# Side-chain requirements of an antibody Fv directed at a Slackia 4Fe-4S binding protein

The surface that the antibody Fv covers on its target, a 4Fe-4S binding protein from Slackia, is assembled from a cysteine-containing loop, part of a helix, and two strands with the turn between them. Variants of the Fv are compared here in successive trials, each against the parent sequence, meaning the best design up to that point. All structures and effects come from computational assessment of the interface, and none from experiment.

Target sequence: MKTRRYAINAAACRGCGACAKACPRKAIKIDMGNAQINYDLCDTCGSCAAACKLRAISLKHGIWLN

Starting Fv: VH: EVQLVQSGAEVKKPGSSVKVSCKASGGSFRNIPISWVRQAPGQGLEWMGGILPVLGATNYAQKFQGRVTITADESTSTAYMELSSLRSEDTAVYYCARRRSERNYSIIWGQGTLVTVSS VL: NFMLTQPHSVSESPGKTVTISCTRSSGDIEYYQVYWYQQRPGSAPTTVIYRDNKRPSGVPDRFSGSIDSSSNSASLTISGLKTEDEADYYCQSSDDGPFSRVFGGGTKLTVL

Computed backbone of the complex, before any changes:
């Protein structure tokens, strides 16, 4: 159970790949110009948000059962 | 159950334009990007461009920049591809393709539209 | 810009296994999803593998996809070959541009 996870705003994402290259868990792939997070692999480290120059990736609060 | 149904075959003269339609039926439309892909006789698949209907945001392959216009009409769940200044090498089957739904990333294809450019 | 290179043709006997390769010329293939399409003569393509290794509903489990990062390639493997598998097969991946699709040149599979 997690209370936070990073999410990608699809409208803001341009598919540049910086987040995928920054992810130490290799949890992010580019699929037809948009980045997508595999939450089974993601450890919520935030490297993706730090790498995204468009600020398309933000931390969201809630309850998630991966 | 979502289907992509395209307009019928066309015969065009060099220098003219063609506009092919692609109607999405049985599923959502506005949030799913649609791509246009062509295939010349005996050749492979070639991406032309795509659109996100809700935003009207487009991206075109460099080869077609300036000749292709892709649009979408949410009210009819229909995308359009218009190719101008037609040449004989534009003779091909033109396909639309998109993922099945917002959550199902399997790709579905329209039946194809043959465009023949001859003098 | 990058290319996806596939063999022009492959052939194998019914009941055997064939593997079709798809090699990416630049950029790490593991950063991008790979799709595989089957196209029979006169028909539109249909998807046999999406997102590297997933099968759409209705595609038999004898179709499988894999990624090999060391050779920068994807593979489509078809086991238990049937004559109905005879078709052209295309891989597809993307670059960093929105909605982009890059197709391999296609592989003609003959089942003899």
């Amino acid at each position: 159970m997690k209370t936070r996870r990073y999410a990608i705003n699809a409208a803001a994402c341009r598919g540049c790949g910086a987040c995928a290259k920054a992810c130490p868990r290799k949890a992010i792939k580019i699929d037809m110009g948009n980045a997508q997070i595999n939450y089974d692999l993601c450890d919520t480290c935030g490297s993706c948000a730090a790498a995204c120059k468009l600020r398309a990736i933000s931390l969201k609060h809630g309850i998630w059962l991966n | 159950e979502v289907q992509l149904v395209q307009s019928g075959a066309e015969v065009k003269k060099p220098g003219s334009s063609v506009k092919v339609s692609c109607k999405a039926s049985g599923g959502s439309f506005r949030n799913i990007p649609i791509s246009w892909v062509r295939q010349a006789p005996g050749q492979g698949l070639e991406w032309m461009g795509g659109i996100l209907p809700v935003l009207g945001a487009t991206n075109y392959a460099q080869k077609f920049q300036g000749r292709v216009t892709i649009t979408a009409d949410e009210s009819t769940s229909t995308a359009y591809m218009e190719l101008s200044s037609l040449r004989s090498e534009d003779t091909a089957v033109y396909y639309c393709a998109r993922r099945r739904s917002e959550r199902n990333y399997s790709i579905i294809w329209g039946q194809g539209t043959l465009v023949t450019v001859s003098s | 810009n990058f290319m996806l290179t596939q063999p022009h043709s492959v052939s194998e006997s019914p009941g055997k296994t064939v593997t079709i390769s798809c090699t990416r010329s630049s950029g790490d293939i593991e950063y991008y999803q790979v799709y595989w399409y089957q196209q029979r003569p006169g028909s539109a393509p249909t998807t046999v593998i999406y997102r590297d290794n997933k099968r759409p509903s209705g595609v038999p489990d004898r179709f499988s996809g894999s990624i090999d990062s060391s050779s920068n390639s994807a593979s489509l493997t078809i086991s238990g070959l049937k004559t109905e598998d005879e078709a052209d097969y295309y891989c597809q991946s993307s670059d960093d541009g929105p909605f982009s699709r890059v197709f391999g040149g296609g592989t003609k599979l003959t089942v003899l």

Residues are numbered sequentially along each chain, not by an antibody convention, and those of the binder are labelled heavy or light.

## 1. Light S100A

The light S100A substitution performs on a par with the parent sequence in silico and is not kept. It removes a hydroxyl group from CDR-L3, but neither Fv can be placed reliably on the target, so no contacts are available to interpret the result.

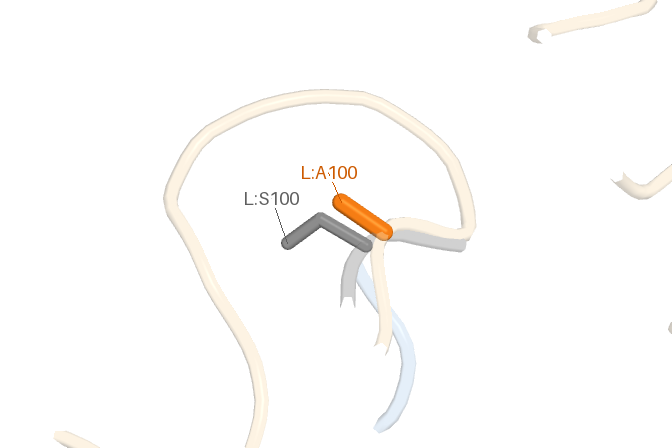
Light S100A, with no target residue near enough to draw; close-ups show the old side chain in gray, the new one in orange and target residues in blue. Only one of the repeated predictions is pictured each time, with dashes for its possible hydrogen bonds; the text follows the consensus of the predictions, so the two can differ.

## 2. Light Q33D

With light Q33D, the design underperforms in silico, and glutamine stays. A neutral amide in CDR-L1 becomes a shorter, negatively charged side chain. Either property could be responsible, since the binding mode is uncertain both before and after.

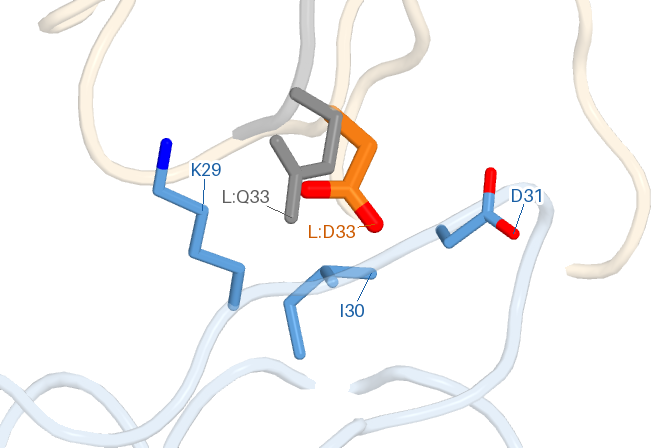
Light Q33D with target Lys29, Ile30 and Asp31.

## 3. Light Y32F

Light Y32F outperforms the parent sequence in silico and is carried forward. The Fv now takes up a well-defined position in the model, with light Phe32 of CDR-L1 resting against target Ile30. Because the two rings differ only by a hydroxyl, a reasonable inference is that this hydrophobic site accommodates the extra polar group poorly.

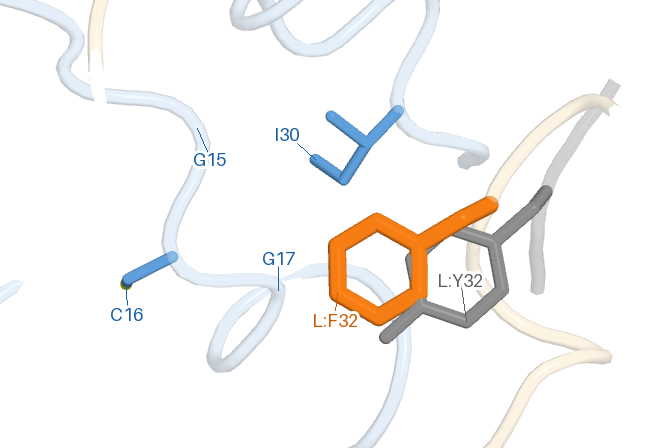
Light Y32F beside target Gly15, Cys16, Gly17 and Ile30.

## 4. Light S100Y

The light S100Y variant underperforms by a wide margin in silico and is discarded. Light Ser100 only grazes target Met32 and Gly33, and with tyrosine in its place the complex is no longer modelled with confidence. Alanine makes little difference in trial 1, albeit in an earlier background, which suggests that the difficulty is the bulk of the ring.

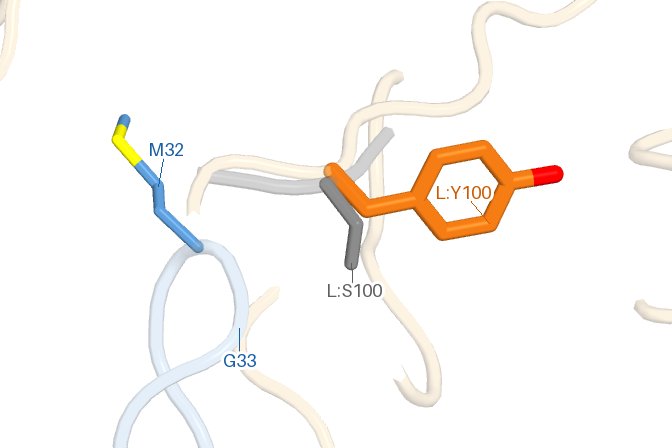
Light S100Y near target Met32 and Gly33.

## 5. Light Y35Q

In silico, light Y35Q severely underperforms the parent sequence, which is retained. Light Tyr35 in CDR-L1 forms a hydrogen bond with target Asp31 and lies against both that residue and target Met32, whereas the variant has no dependable binding mode. Glutamine can also form hydrogen bonds, but it probably lacks the reach and the flat surface to fill both roles.

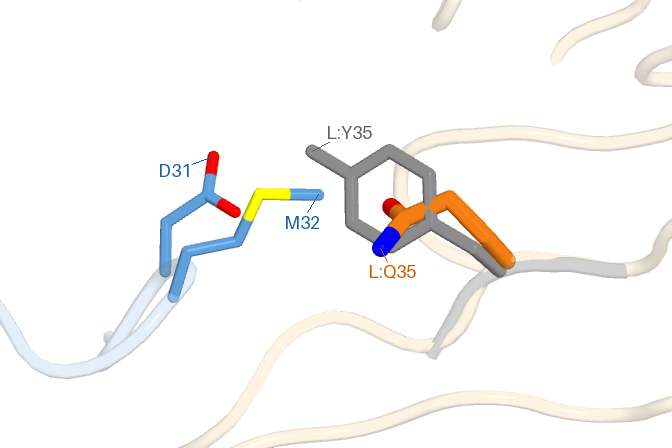
Light Y35Q, overlaid on the pose of the parent sequence, with target Asp31 and Met32.

## 6. Light Y31D

Light Y31D underperforms greatly in silico and is set aside. Light Tyr31 of CDR-L1 covers Ala20 and Lys21 in the target helix, while its main chain hydrogen-bonds to that of target Ile30. The aspartate variant cannot be positioned with confidence. Although an acid might seem suited to a neighbouring lysine, the helix appears to favor a ring laid across its aliphatic atoms.

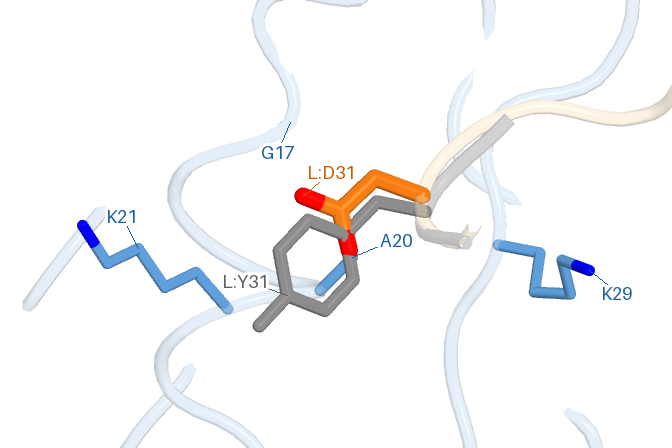
Light Y31D, superimposed on the pose of the parent sequence, with target Gly17, Ala20, Lys21 and Lys29.

## 7. Light D52L

The design bearing light D52L strongly underperforms in silico, so aspartate remains. Light Asp52 in CDR-L2 makes a salt bridge with target Lys29. Leucine is similarly branched but uncharged, and loss of the ion pair is the likely reason that the variant finds no reliable orientation.

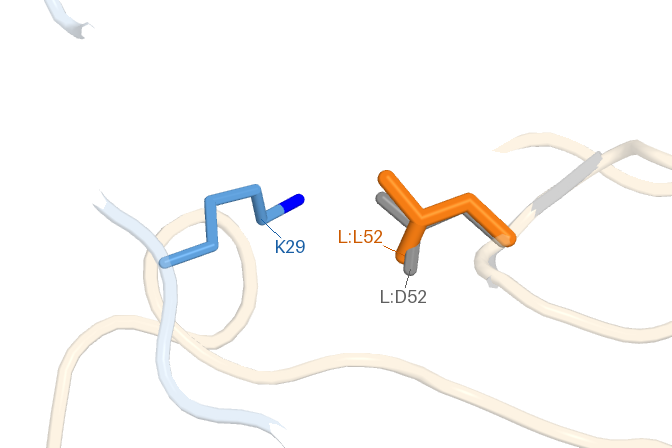
Light D52L, placed on the pose of the parent sequence, with target Lys29.

## 8. Light F99V

Light F99V underperforms the parent sequence in silico and is not adopted. Light Phe99 in CDR-L3 shares a main-chain hydrogen bond with target Met32, and the placement of the Fv becomes uncertain with valine. That bond does not itself require a ring, so the contacts leave the result unexplained, although the β-branched valine may alter the shape of the loop.

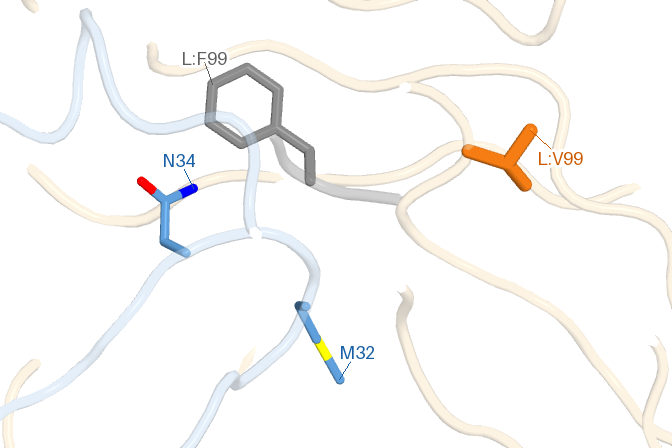
Light F99V, overlaid on the pose of the parent sequence, with target Met32 and Asn34.

## 9. Light Q33F

The light Q33F variant outperforms in silico and becomes the parent sequence. Like the glutamine before it, light Phe33 lies against target Lys29 and Asp31 and makes a main-chain hydrogen bond with target Ile30. Since the partners are unchanged, the gain plausibly comes from a broader, more rigid side chain covering the same stretch of strand. This reading also fits trial 2, as aspartate would cover less and bring a like charge close to target Asp31.

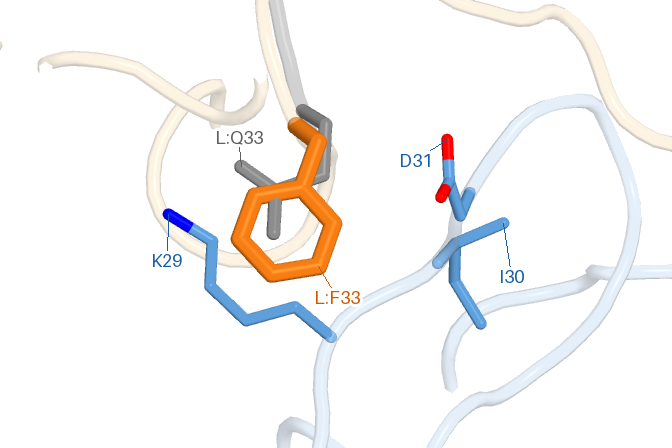
Light Q33F alongside target Lys29, Ile30 and Asp31.

## 10. Heavy Y105F and light G97P

Together, heavy Y105F and light G97P underperform in silico, and neither is kept. Heavy Tyr105 in CDR-H3 hydrogen-bonds to target Gln36, whereas phenylalanine merely brushes target Asp31. Light Gly97 in CDR-L3 forms a main-chain hydrogen bond with target Arg14, whereas proline, which has no amide hydrogen, makes only marginal contact with target Cys16.

Around target Met32, light Gln92 gains packing and light Arg101 gains a hydrogen bond to the backbone, but heavy Ile107 loses its packing and light Phe99 its main-chain bond. Disturbed backbone pairing may contribute, though the effects of the two substitutions cannot be separated.

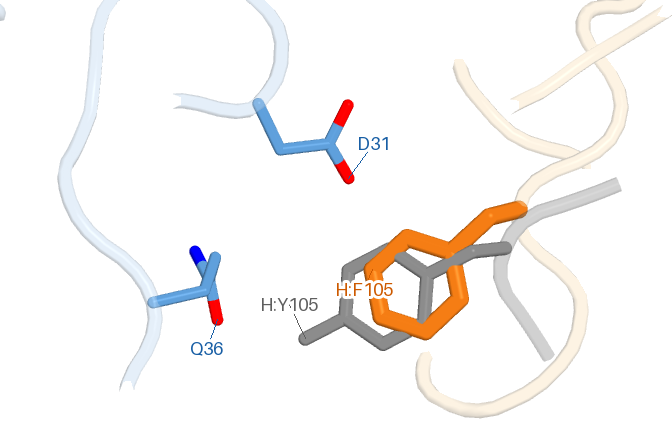
Heavy Y105F with target Asp31 and Gln36.

## 11. Light F32Y and light F33Y

Combining light F32Y with light F33Y gives a design that underperforms in silico, so both phenylalanines stay. The contacts reveal no cause: light Tyr32 still meets target Ile30, and light Tyr33 keeps the packing against target Lys29 and Asp31 as well as the main-chain bond. Trial 3 points to the hydroxyl at light position 32 as a likely cost, but the effect of light F33Y alone is unknown.

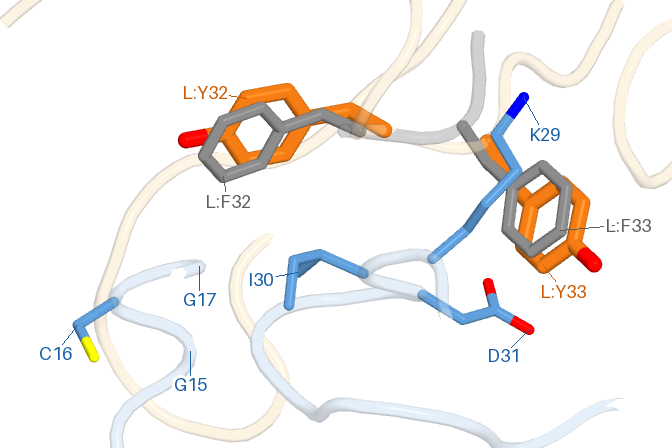
Light F32Y and F33Y with target Gly15, Cys16, Gly17, Lys29, Ile30 and Asp31.

## 12. Light F32V

Light F32V underperforms the parent sequence by a large margin in silico and is dropped. Where phenylalanine sits against target Ile30, valine scarcely reaches that residue or target Lys29. Hydrophobic character alone seems insufficient when the side chain is too short to span the gap.

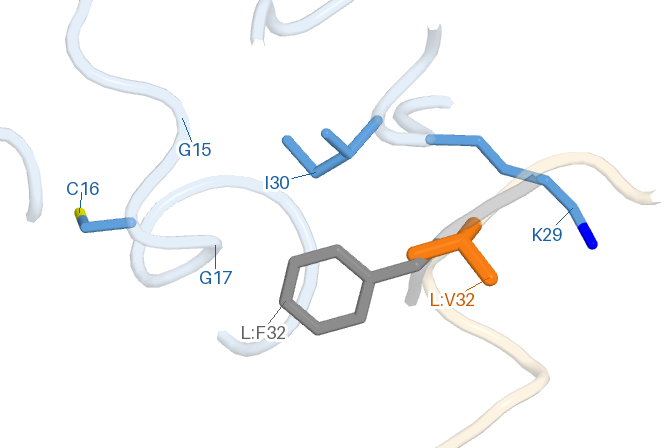
Light F32V with target Gly15, Cys16, Gly17, Lys29 and Ile30.

## 13. Light P98F

With light P98F, the Fv underperforms sharply in silico, and proline is retained. Light Pro98 in CDR-L3 makes only glancing contact with target Cys13, Arg14, Met32 and Gly33, while phenylalanine packs against target Arg14. The added packing does not account for the decline. Proline may instead matter by restraining the loop between light Gly97 and Phe99, both of which bond to the target backbone.

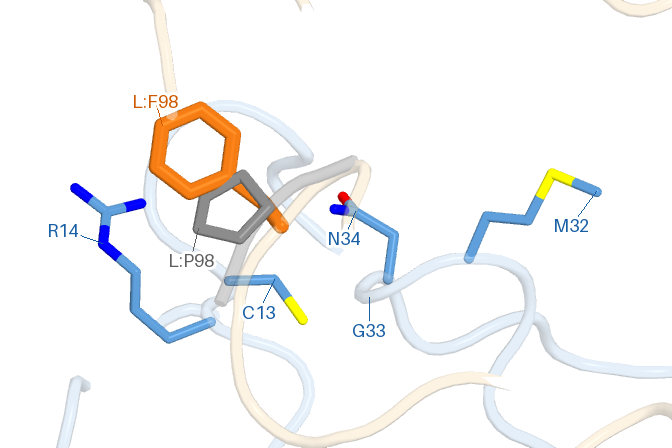
Light P98F among target Cys13, Arg14, Met32, Gly33 and Asn34.

## 14. Light R101Y

The light R101Y variant roughly matches the parent sequence in silico and is not carried forward. Both side chains at this CDR-L3 position lie against target Met32, suggesting that the contact depends on surface more than on charge. The variant also adds packing between light Gln92 and target Met32, and hydrogen bonds from light Ser94 to the backbone of target Met32 and Gly33, without a net predicted benefit.

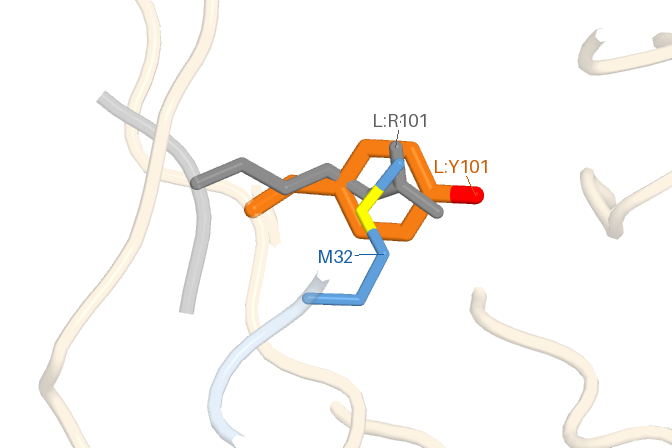
Light R101Y beside target Met32.

## 15. Light F32I

In silico, light F32I underperforms severely, and the parent sequence stands. The packing of phenylalanine against target Ile30 gives way to faint contact with target Lys29 and Ile30. Elsewhere, light Glu30 gains a salt bridge with target Lys26 and light Ser94 bonds to the backbone of target Met32 and Gly33, while heavy Tyr105 loses its bond to target Gln36. Taken with trial 12, this implies that a β-branched aliphatic residue is a poor replacement for the ring.

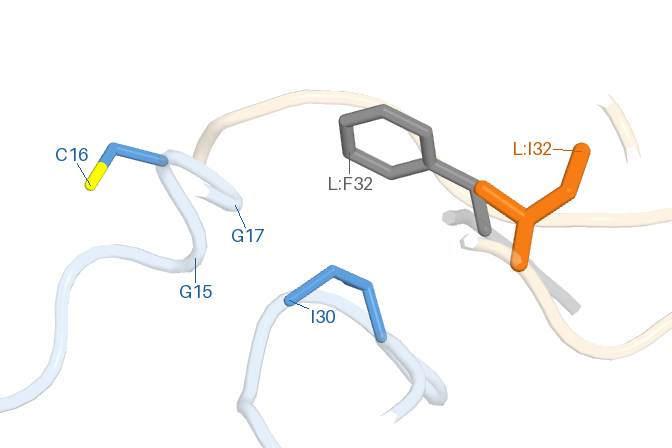
Light F32I with target Gly15, Cys16, Gly17 and Ile30.

## 16. Heavy Y105P and light D95G

Heavy Y105P and light D95G jointly outperform the parent sequence in silico, and both are adopted. Heavy Pro105 gives up the tyrosine's hydrogen bond to target Gln36 and only skims target Asp31. In CDR-L3, light Asp95 has marginal contact with target Gly15 and Gly33, of which glycine keeps only the latter.

The new interactions arise nearby, as light Gln92 meets target Met32 and light Ser94 hydrogen-bonds to the backbone of target Gly33. Proline and glycine both change the conformations open to a loop, so the CDRs may settle more favorably. However, similar contacts appear without benefit in trial 14, and neither substitution can be credited alone.

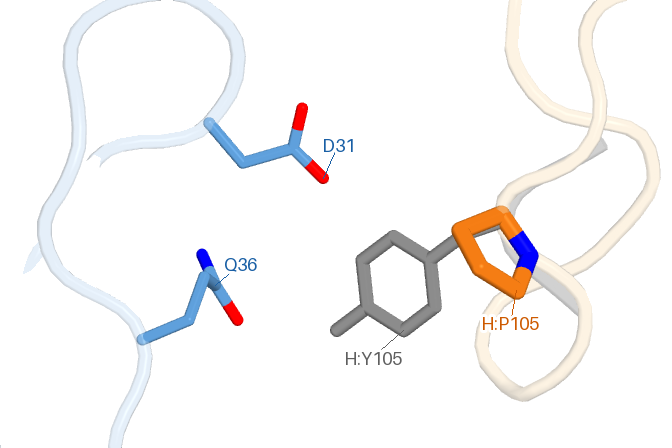
Heavy Y105P with target Asp31 and Gln36.

## 17. Light P98Y

The light P98Y substitution underperforms in silico and is rejected. Proline grazes target Cys13, Arg14, Met32 and Gly33, while tyrosine skirts target Ala10, Ala11, Cys13, Arg14, Gly33 and Asn34 without engaging any closely. As in trial 13, an aromatic ring seems not to compensate for the backbone restraint of proline.

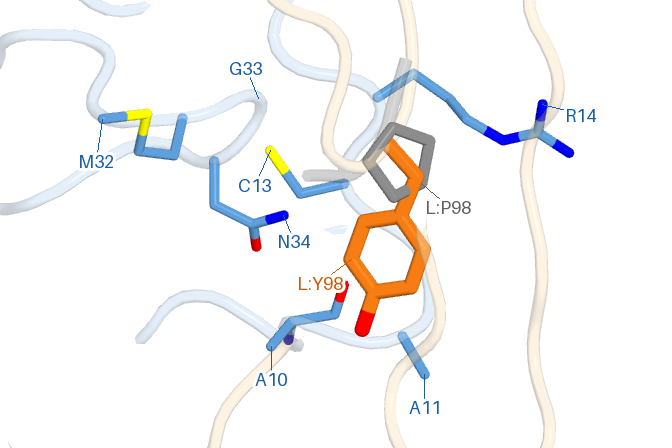
Light P98Y among target Ala10, Ala11, Cys13, Arg14, Met32, Gly33 and Asn34.

## 18. Light F33K and light R101F

The pairing of light F33K with light R101F greatly underperforms in silico and is not kept. Light Lys33 preserves the contacts with target Lys29, Ile30 and Asp31, and light Phe101 still meets target Met32. Light Phe32 gains packing with target Cys16 and Gly17, as does light Arg51 with target Asp31.

Against this, the salt bridge from light Asp52 to target Lys29 disappears, along with the light Gln92 contact with target Met32 and the light Ser94 bond to target Gly33. A new positive charge beside target Lys29 could disrupt the ion pair, although neither substitution is tested alone.

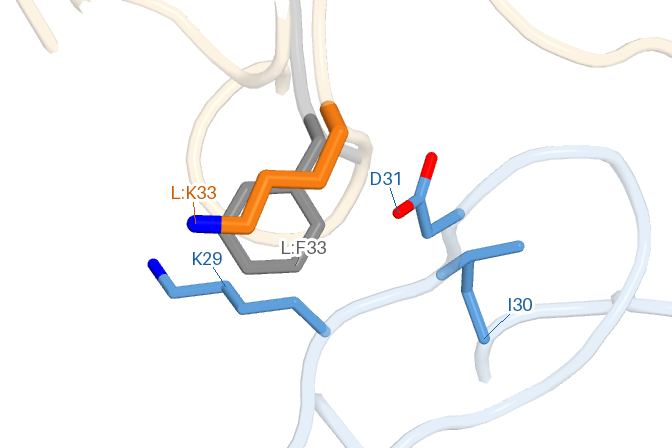
Light F33K with target Lys29, Ile30 and Asp31.

## The resulting design

The best design overall is that of trial 16, which carries light Y32F, Q33F and D95G together with heavy Y105P. It far outperforms the starting Fv in silico, and its interface is modelled with confidence.

Final Fv: VH: EVQLVQSGAEVKKPGSSVKVSCKASGGSFRNIPISWVRQAPGQGLEWMGGILPVLGATNYAQKFQGRVTITADESTSTAYMELSSLRSEDTAVYYCARRRSERNPSIIWGQGTLVTVSS VL: NFMLTQPHSVSESPGKTVTISCTRSSGDIEYFFVYWYQQRPGSAPTTVIYRDNKRPSGVPDRFSGSIDSSSNSASLTISGLKTEDEADYYCQSSGDGPFSRVFGGGTKLTVL

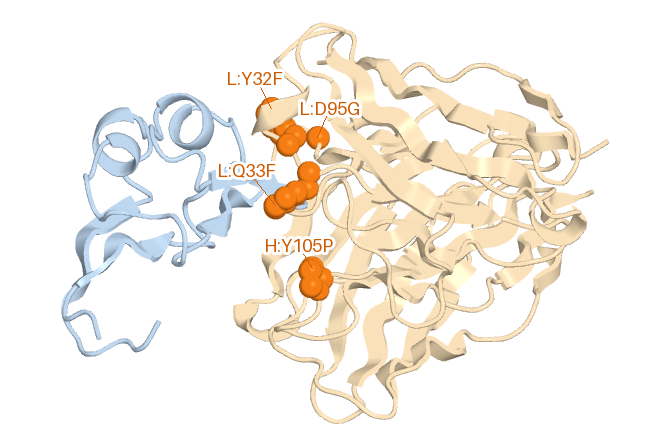
The final complex, with the target in pale blue, the binder in pale orange and side chains that differ from the start as orange spheres.

## What the target asks of a binder

The predictions favor an interface carried by the light chain and centred on target Lys29 through Met32. In CDR-L1 they favor aromatic residues: light Tyr31 against the helix, light Phe32 on target Ile30, light Phe33 across target Lys29 and Asp31, and light Tyr35 bonded to target Asp31. CDR-L2 supplies complementary charges, with light Asp52 facing target Lys29 and light Arg51, which is not varied, facing target Asp31.

Target Met32 is surrounded by light Tyr35, Gln92, Ser94 and Arg101 and by heavy Ile107, and tyrosine serves about as well as arginine at light position 101. In CDR-L3 the models favor keeping light Gly97, Pro98 and Phe99, the segment that pairs with the target backbone, followed by a small residue at position 100. Light Gly95 and heavy Pro105 are supported only as a pair.

The predictions disfavor a hydroxyl or a β-branched side chain at light position 32, aspartate at light positions 31 and 33, and aromatic rings at light positions 98 and 100. They also argue against giving up light Tyr35 or the salt bridge to target Lys29, and against assuming that additional contacts alone will strengthen predicted binding.